Side-chain variation in an antibody Fv modelled against a Flavobacterium PepSY-like protein

The starting design is an antibody Fv that sits across several strands and adjoining loops of a putative beta-lactamase-inhibitor-like PepSY-like domain-containing protein from Flavobacterium. All structures and binding effects described here are computed predictions, with none measured in a laboratory.

Target sequence: MKNIILFALLLSGGFFCTAQSSKISVAELPQPAKIFLSKHYKNRPVASCRKKDASTAPYEVRLAQGTAIKFAENGDWREVDGDGASLPKAMLPENVAEYIQANFPRKRITSIEKSANSIEVNLNGDIALAFDAKGQLLQ

Starting design: VH: QVQLVQSGAEVKKPGSSVKVSCKASGYTFTKYDIHWVRQAPGQGLEWIGVIRLHRGKTAYNQKFKGRATITADKSTSTAYMELSSLRSEDTAVYYCARGSPLPSVKIRGLDVWGQGTLVTVSS VL: QIQLTQSPSSLSASVGDRVTITCSASSSISDLYWYQQKPGKAPKAWIYKASNLYSGVPSRFSGSGSGTDYTLTISSLQPEDFATYYCQQMEDYPYTFGGGTKVEIK

Predicted starting complex, target first:
Amino acid sequence: MKNIILFALLLSGGFFCTAQSSKISVAELPQPAKIFLSKHYKNRPVASCRKKDASTAPYEVRLAQGTAIKFAENGDWREVDGDGASLPKAMLPENVAEYIQANFPRKRITSIEKSANSIEVNLNGDIALAFDAKGQLLQ
Amino acid sequence: QVQLVQSGAEVKKPGSSVKVSCKASGYTFTKYDIHWVRQAPGQGLEWIGVIRLHRGKTAYNQKFKGRATITADKSTSTAYMELSSLRSEDTAVYYCARGSPLPSVKIRGLDVWGQGTLVTVSS
Amino acid sequence: QIQLTQSPSSLSASVGDRVTITCSASSSISDLYWYQQKPGKAPKAWIYKASNLYSGVPSRFSGSGSGTDYTLTISSLQPEDFATYYCQQMEDYPYTFGGGTKVEIK
């Protein structure tokens, strides 16, 4: 099954889901996304790679190990979800990684969500930390 | 002042579903997680799952995956736990409990508990 | 998933006795939580982060431990301390509890 689209729904002229995704290859990802994957997930098999219409983070990659990554149109990463796996601190600005190491040395990063103005870091045990664009803890 | 008040006891038949409510008061509902825990008669405590209210994300004990659904209504400050395909071994007191505040730099466990809701599953 | 083994499952002690309850984790955890439950009542938060008492918990209670081995101690048992005590980990899902320790008066 190659790029299966819900044929029955599409024959109805768009009466259904307005958000669609297409299977793409890793080679079709923007260069920053490819650099991110080679830097942090070198030699990790990709289970799926998709481009989603009408999204601020349209590139969605799932690794065979379960980790899911979303990238913006330009290839900057926006969201990483470990799906139970730990995320490396190296994804974070150095001062954010240092804060987490100093204050939560036994905790693992489970997901990260990045916006223009903030970084949210989730640790195991339902700990959520929010940092501003300079890496200062919000609150 | 901080309270979690749960819905009343229920008697259910095997194969049916139950939905337990947990109304929060005395604090900012969206700043804390809500956990669900059950206790079968004469038995210990068993964690069911959590809803992380600031983003609406849930996590479940795998034992209940596919049967338990945790939701919340922010406008009424009420959390819900629905358990489907009930069996006699689901007979228990079901508790909601408040987790640590979010974003959290302090982890305090389950600091406030509801009074419990007895769910009895019998034919 | 992380299993917690409480010991003993029950004990009988006299008023004034020193009581120690243990909780052992199947793998290393960062911190442990304790709850007190009386019959017919919801659990109450008792100790957080292994050694910190919640507000209103008498100072005769203490907690200690790290890694896999944790204890709750009552330095001089009082009549109102008869309850079941549960430990809980919040390291990884599912956030498991120990089997409980029932404390009874002789």

Residues are numbered sequentially along each chain. In CDR-H2, heavy-chain R52, H54 and R55 face target N122, E120 and E113. In CDR-H3, heavy-chain S104 pairs backbones with target A128, while heavy-chain V105 and I107 rest on target L129 and I127. Light-chain E91 and D92 form salt bridges with target K107 and R108, and light-chain Y95 covers target G125 and D126. Each step is compared with the parent, the best design up to that point.

The first step is heavy-chain L102F, at a CDR-H3 leucine that only grazes target D126 and A128. It is predicted to strengthen binding greatly, and the variant becomes the parent. The phenylalanine lies against target E120 and A128, while heavy-chain R52 and S104 gain hydrogen bonds to the target backbone. The larger, flat ring probably covers strand surface that leucine cannot.

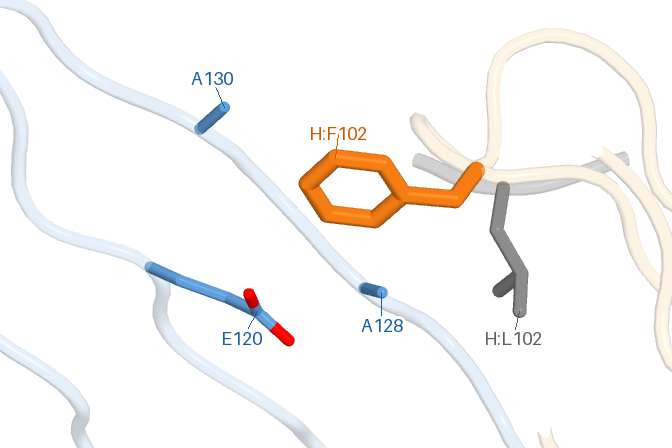
Heavy-chain L102F beside target E120, A128 and A130, with the old side chain in gray (overlaid on the new pose), the new one in orange and target residues in blue. The close-ups each come from a single predicted structure, whose polar contacts are dashed; only those that persist from model to model count as bonds in the text.

The next step combines heavy-chain K106I + light-chain S30D. The lysine has no lasting target contact, and the CDR-L1 serine hydrogen-bonds to target K107. The pair is predicted to improve binding and is carried forward. The isoleucine also finds no partner, whereas the aspartate lies against target R106 and forms a salt bridge with it. Matching this basic loop with an acid is the likelier explanation, although neither mutation is tested alone.

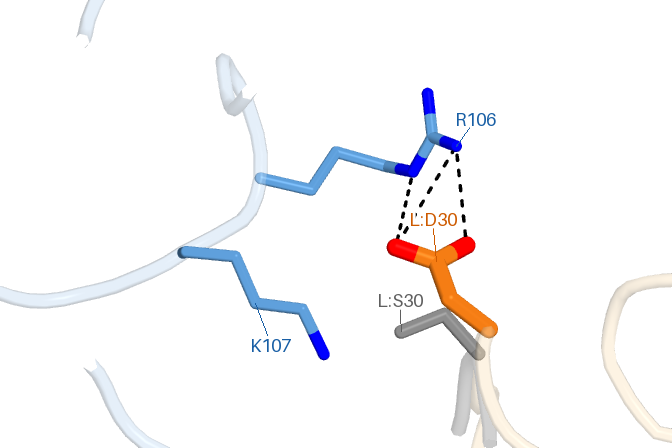
Light-chain S30D with target R106 and K107.

Heavy-chain S104I + light-chain Y93E replaces a serine that hydrogen-bonds to the backbone of target D126 and A128, and a CDR-L3 tyrosine that hydrogen-bonds to D126. The variant underperforms in silico and is set aside. Isoleucine keeps the backbone pairing and leans on target I127 and A128, but the glutamate holds nothing, and heavy-chain R52 loses its bond to target N122. Either the lost hydroxyls or an added acid near target D126 could be responsible.

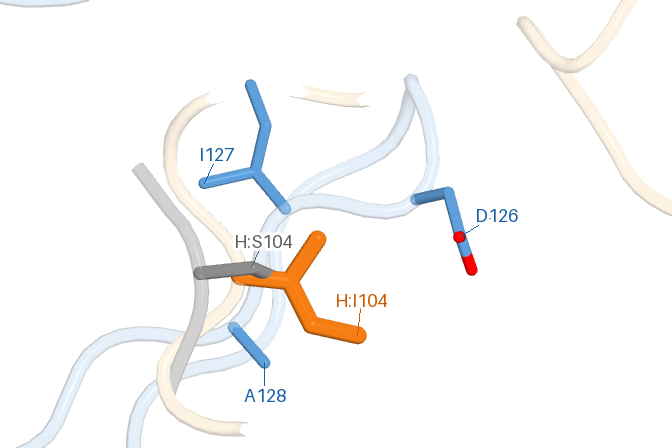
Heavy-chain S104I with target D126, I127 and A128.

Light-chain Y95G removes the CDR-L3 side chain that covers target G125 and D126 and hydrogen-bonds to the latter. This is predicted to be harmful, so the tyrosine stays. Glycine makes no stable contact, and although other binder residues form new interactions with target D126, they apparently cannot replace the ring and its hydroxyl.

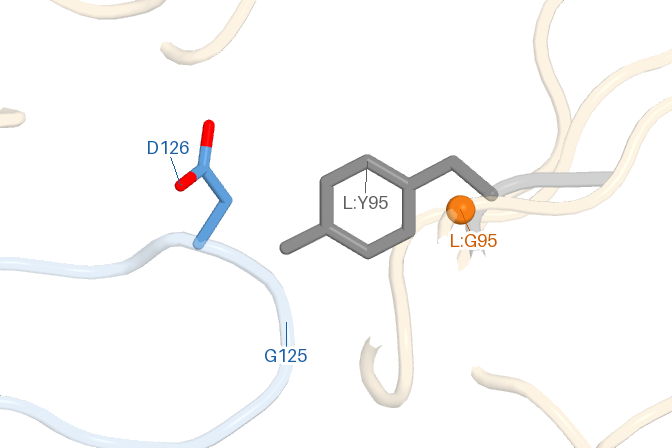
Light-chain Y95G with target G125 and D126.

In heavy-chain I107K + light-chain D92Q, the outgoing isoleucine rests on target D126 and I127, and the aspartate pairs with target R108. The combination is predicted to weaken binding and is dropped. Lysine preserves the packing and adds a hydrogen bond to the target G125 backbone, but glutamine only brushes R108, and light-chain D31 loses its salt bridge to target K107. Poorer charge pairing along the basic loop is a plausible cause.

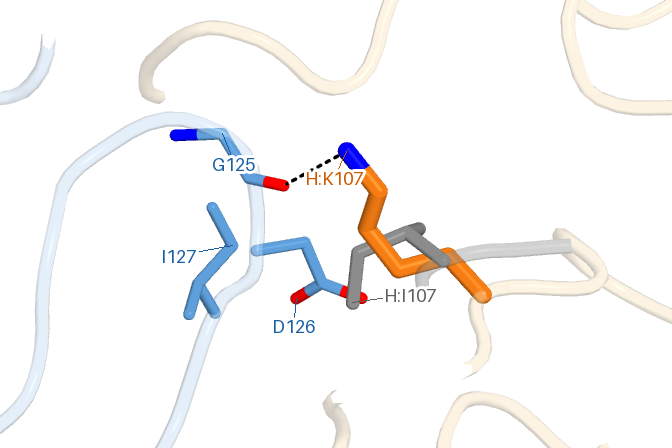
Heavy-chain I107K with target G125, D126 and I127.

Heavy-chain R52K alters an arginine that hydrogen-bonds to target N122 and to the backbone of target D126, against which it also lies. The mutation is predicted to be harmless but brings no gain, and the parent stands. Lysine trades those contacts for a salt bridge with D126, suggesting that either basic residue can serve here.

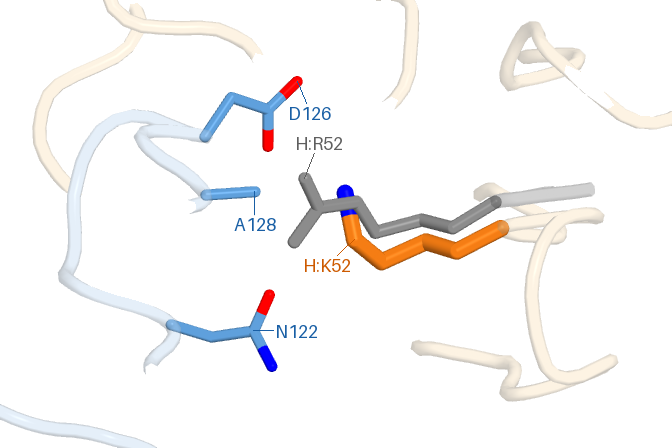
Heavy-chain R52K with target N122, D126 and A128.

Heavy-chain V105W + I107S changes two hydrophobic CDR-H3 residues, the valine touching target F104 and L129 and the isoleucine touching target D126 and I127. The pair is predicted to be tolerated, leaving binding about level, and is not adopted. Tryptophan extends the contact to target L137, L138 and Q139, while serine hydrogen-bonds to D126 but leaves I127. The extra surface may add little, or the two mutations may offset each other.

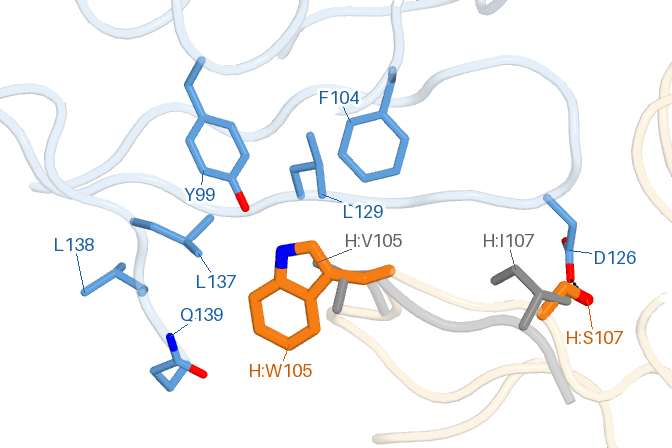
Heavy-chain V105W + I107S with target residues including F104, D126, L129 and L138.

Heavy-chain P101S + I107N exchanges a CDR-H3 proline without a regular target partner, together with the same isoleucine on target D126 and I127. This variant outperforms the parent in silico and replaces it. Serine merely skims target A128, asparagine hydrogen-bonds to the target G125 backbone, and heavy-chain S100 now bonds to the backbone of D126, although light-chain E91 loses its salt bridge. The loop may settle better against the target's exposed backbone, but the credit cannot be divided between the mutations.

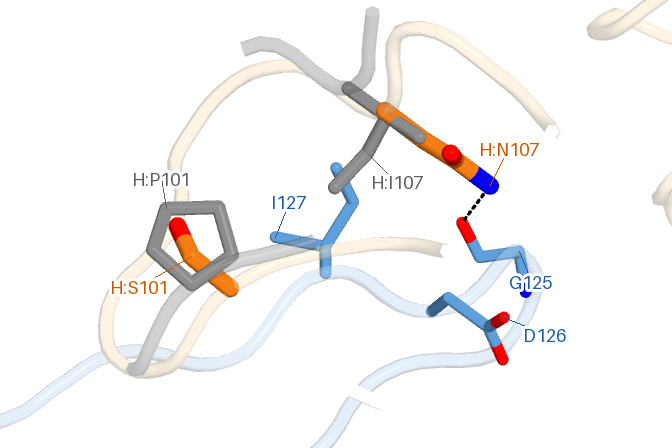
Heavy-chain P101S + I107N with target G125, D126 and I127.

Heavy-chain K57Y + light-chain D92F puts aromatic rings at two charged positions. In the parent, the CDR-H2 lysine bridges target E79 and D81, and the aspartate bridges target R108. The step is predicted to impair binding severely and is discarded. Tyrosine hardly reaches D81, and phenylalanine makes only glancing contact with target N124. Salt bridges thus seem to be surrendered on both chains with almost no packing in return.

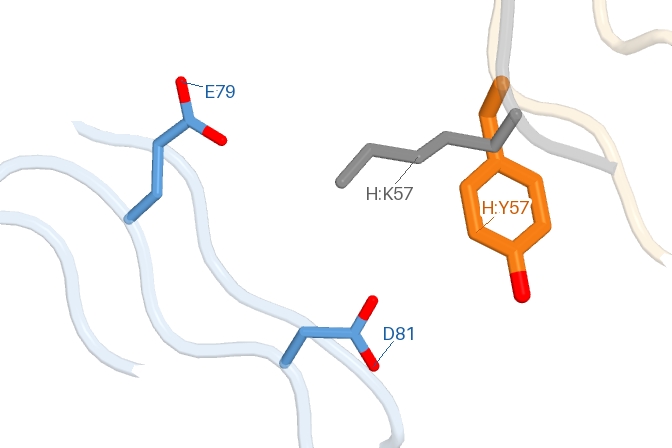
Heavy-chain K57Y with target E79 and D81.

Heavy-chain F102L + S104D restores leucine where phenylalanine covers target E120, A128 and A130, and replaces the serine bonded to the backbone of target D126 and A128. It is predicted to be highly damaging, and the parent is retained. The variant cannot be placed reliably on the target, so no new contacts can be read. Loss of the ring fits the first step, and aspartate may be ill suited to facing backbone carbonyls.

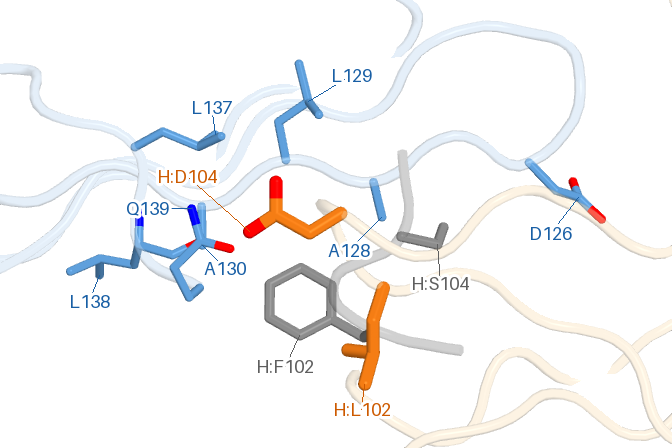
Heavy-chain F102L + S104D overlaid on the parent's pose, with target residues including D126, A128, L129 and A130.

Heavy-chain S100E + N107M concerns two residues that hydrogen-bond to the target backbone, at D126 and G125 respectively. The variant underperforms by a wide margin in silico and is not kept. Glutamate has no persistent contact, and methionine rests on target I127 without the asparagine's bond. The loss of both bonds, perhaps with repulsion between the glutamate and target D126, probably outweighs the contacts gained by CDR-H2.

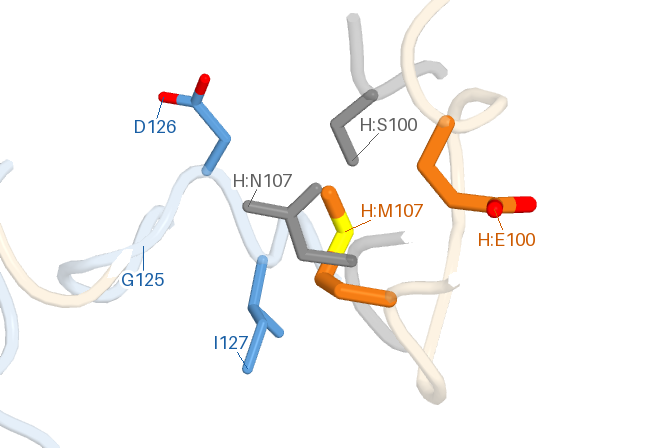
Heavy-chain S100E + N107M with target G125, D126 and I127.

Heavy-chain R55S + light-chain Y95R replaces an arginine lying along target E113 and the tyrosine that both covers and hydrogen-bonds to target D126. Binding is predicted to weaken, so both original residues remain. The new arginine forms a salt bridge with D126, but the serine engages nothing, and heavy-chain R52 and H54 lose packing. An added charge pair seems insufficient to repay the looser fit.

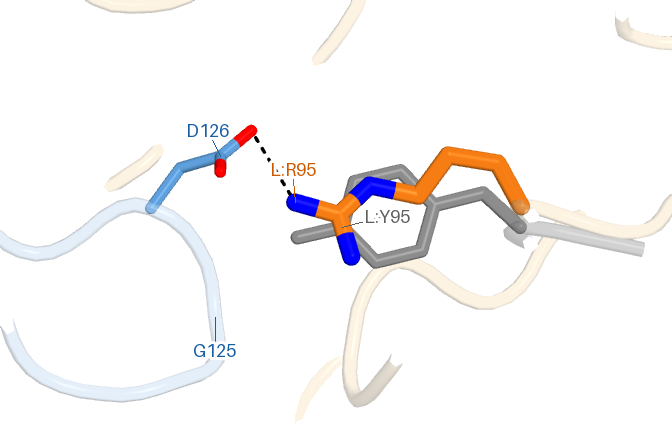
Light-chain Y95R with target G125 and D126.

Heavy-chain R55S + S100G again shortens the arginine on target E113, now along with the serine bonded to the target D126 backbone. The pair is predicted to be very harmful and is rejected. Neither new residue holds the target, and heavy-chain S104 loses its side-chain hydrogen bonds. Glycine may loosen CDR-H3, though its share cannot be separated from that of R55S.

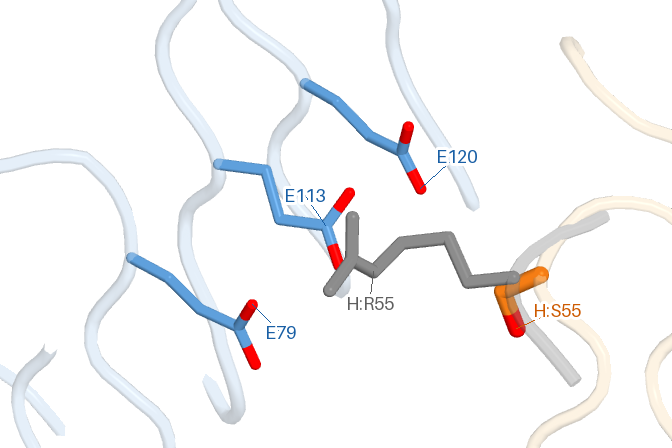
Heavy-chain R55S with target E79, E113 and E120.

Heavy-chain H54Y enlarges a histidine that sits against target E120 and hydrogen-bonds to it. The mutation is predicted to impair binding, and histidine is kept. Tyrosine retains only a faint contact with E120, probably because its hydroxyl lies too far out to take the place of the ring nitrogen.

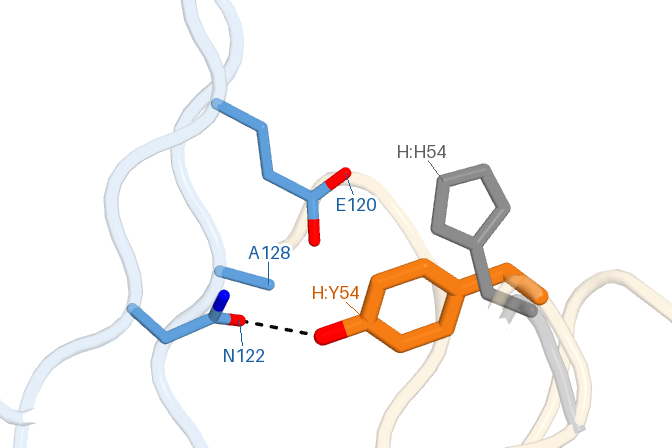
Heavy-chain H54Y with target E120, N122 and A128.

Heavy-chain R55Y + S104I revisits the arginine on target E113 and the serine bonded to the backbone of target D126 and A128. It underperforms in silico, leaving the parent in place. Tyrosine touches E113 and hydrogen-bonds to target N122, while isoleucine spans target D126 to A128, but heavy-chain S100 loses its bond. The added contacts do not explain the result; lost positive charge near target acids or crowding of CDR-H3 might.

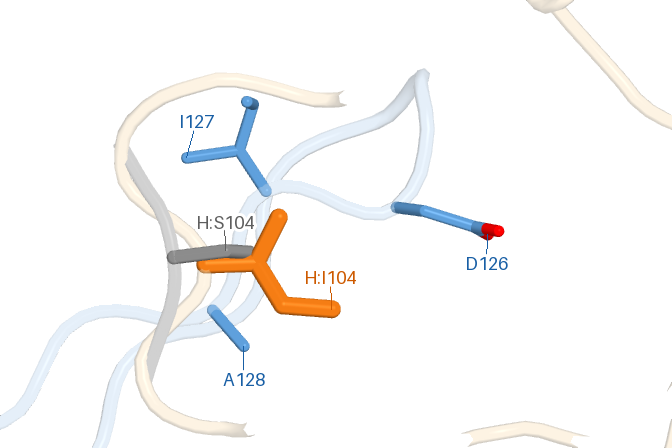
Heavy-chain S104I beside target D126, I127 and A128.

Heavy-chain D33N + S104T changes a CDR-H1 aspartate close to the like-charged target D126, and the serine bonded to the backbone of target D126 and A128. The step is predicted to be tolerated without benefit and is not carried forward. Asparagine hydrogen-bonds to D126, while threonine keeps only the backbone pairing with A128. Relief of repulsion may balance the lost serine bonds, or both changes may matter little.

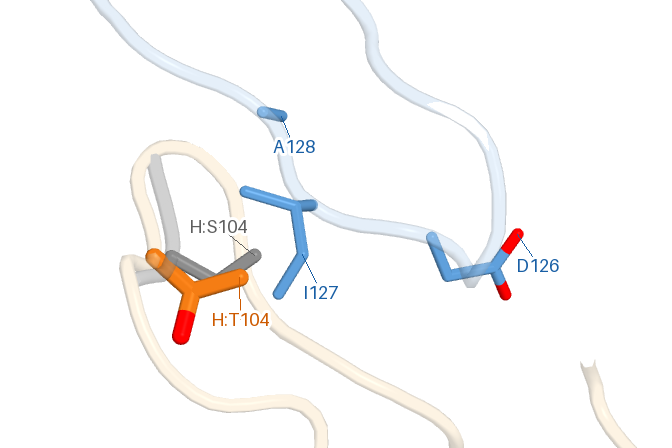
Heavy-chain S104T with target D126, I127 and A128.

Heavy-chain K57N substitutes a short, neutral amide for the lysine that bridges target E79 and D81. It is predicted to be damaging, and lysine stays. Asparagine makes no sustained contact. Because this mutation comes alone, it supports the inference that a long, positive side chain is useful opposite these two acids.

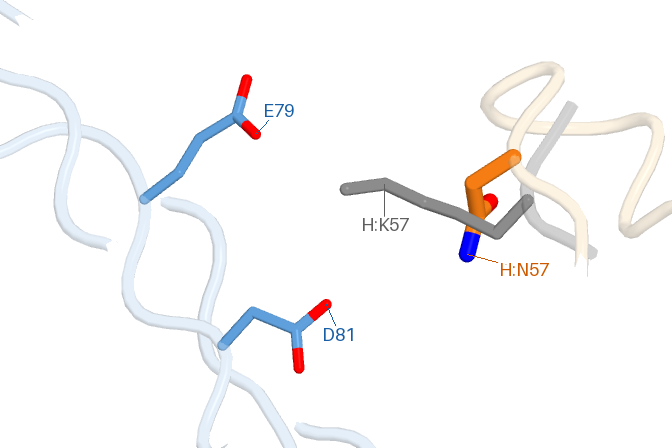
Heavy-chain K57N with target E79 and D81.

The best design of the series carries heavy-chain P101S + L102F + K106I + I107N and light-chain S30D. It far outperforms the starting design in silico, and its interface is modelled with confidence.

Final design: VH: QVQLVQSGAEVKKPGSSVKVSCKASGYTFTKYDIHWVRQAPGQGLEWIGVIRLHRGKTAYNQKFKGRATITADKSTSTAYMELSSLRSEDTAVYYCARGSSFPSVINRGLDVWGQGTLVTVSS VL: QIQLTQSPSSLSASVGDRVTITCSASSSIDDLYWYQQKPGKAPKAWIYKASNLYSGVPSRFSGSGSGTDYTLTISSLQPEDFATYYCQQMEDYPYTFGGGTKVEIK

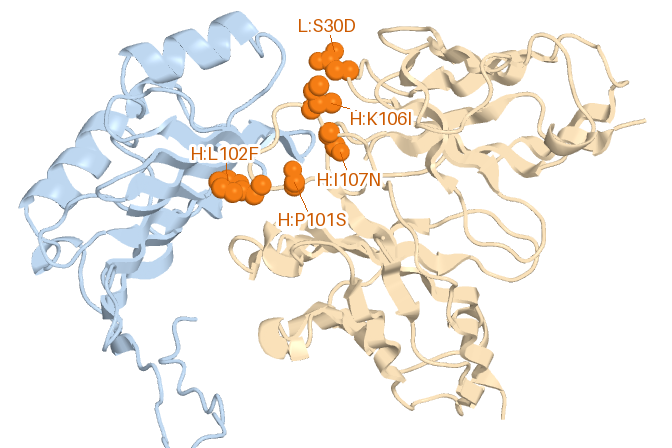
The whole final complex, with the target in pale blue, the binder in pale orange and side chains that differ from the start as orange spheres.

The predictions favor a binder that matches the target's two charged regions. The acidic strands suit a basic, hydrogen-bonding CDR-H2, with heavy-chain K57 opposite target E79 and D81, heavy-chain H54 on target E120, and arginine or lysine at heavy-chain position 52. The basic target loop of R106, K107 and R108 suits aspartates at light-chain positions 30, 31 and 92. Support for these acids, and for heavy-chain R55 on target E113, comes only from contacts and paired mutations.

Between these regions, the predictions favor aromatic rings at heavy-chain F102, over target E120, A128 and A130, and at light-chain Y95, on target D126. Less directly, they favor small polar residues at heavy-chain positions 100, 104 and 107, which bond to the target backbone from G125 to A128. The changes to avoid are removing either ring, replacing salt-bridging residues with neutral ones, and putting tyrosine at heavy-chain position 54. Acids at heavy-chain positions 100 and 104, glycine at 100 and isoleucine at 104 are also suspect, and a larger contact surface does not by itself ensure stronger predicted binding.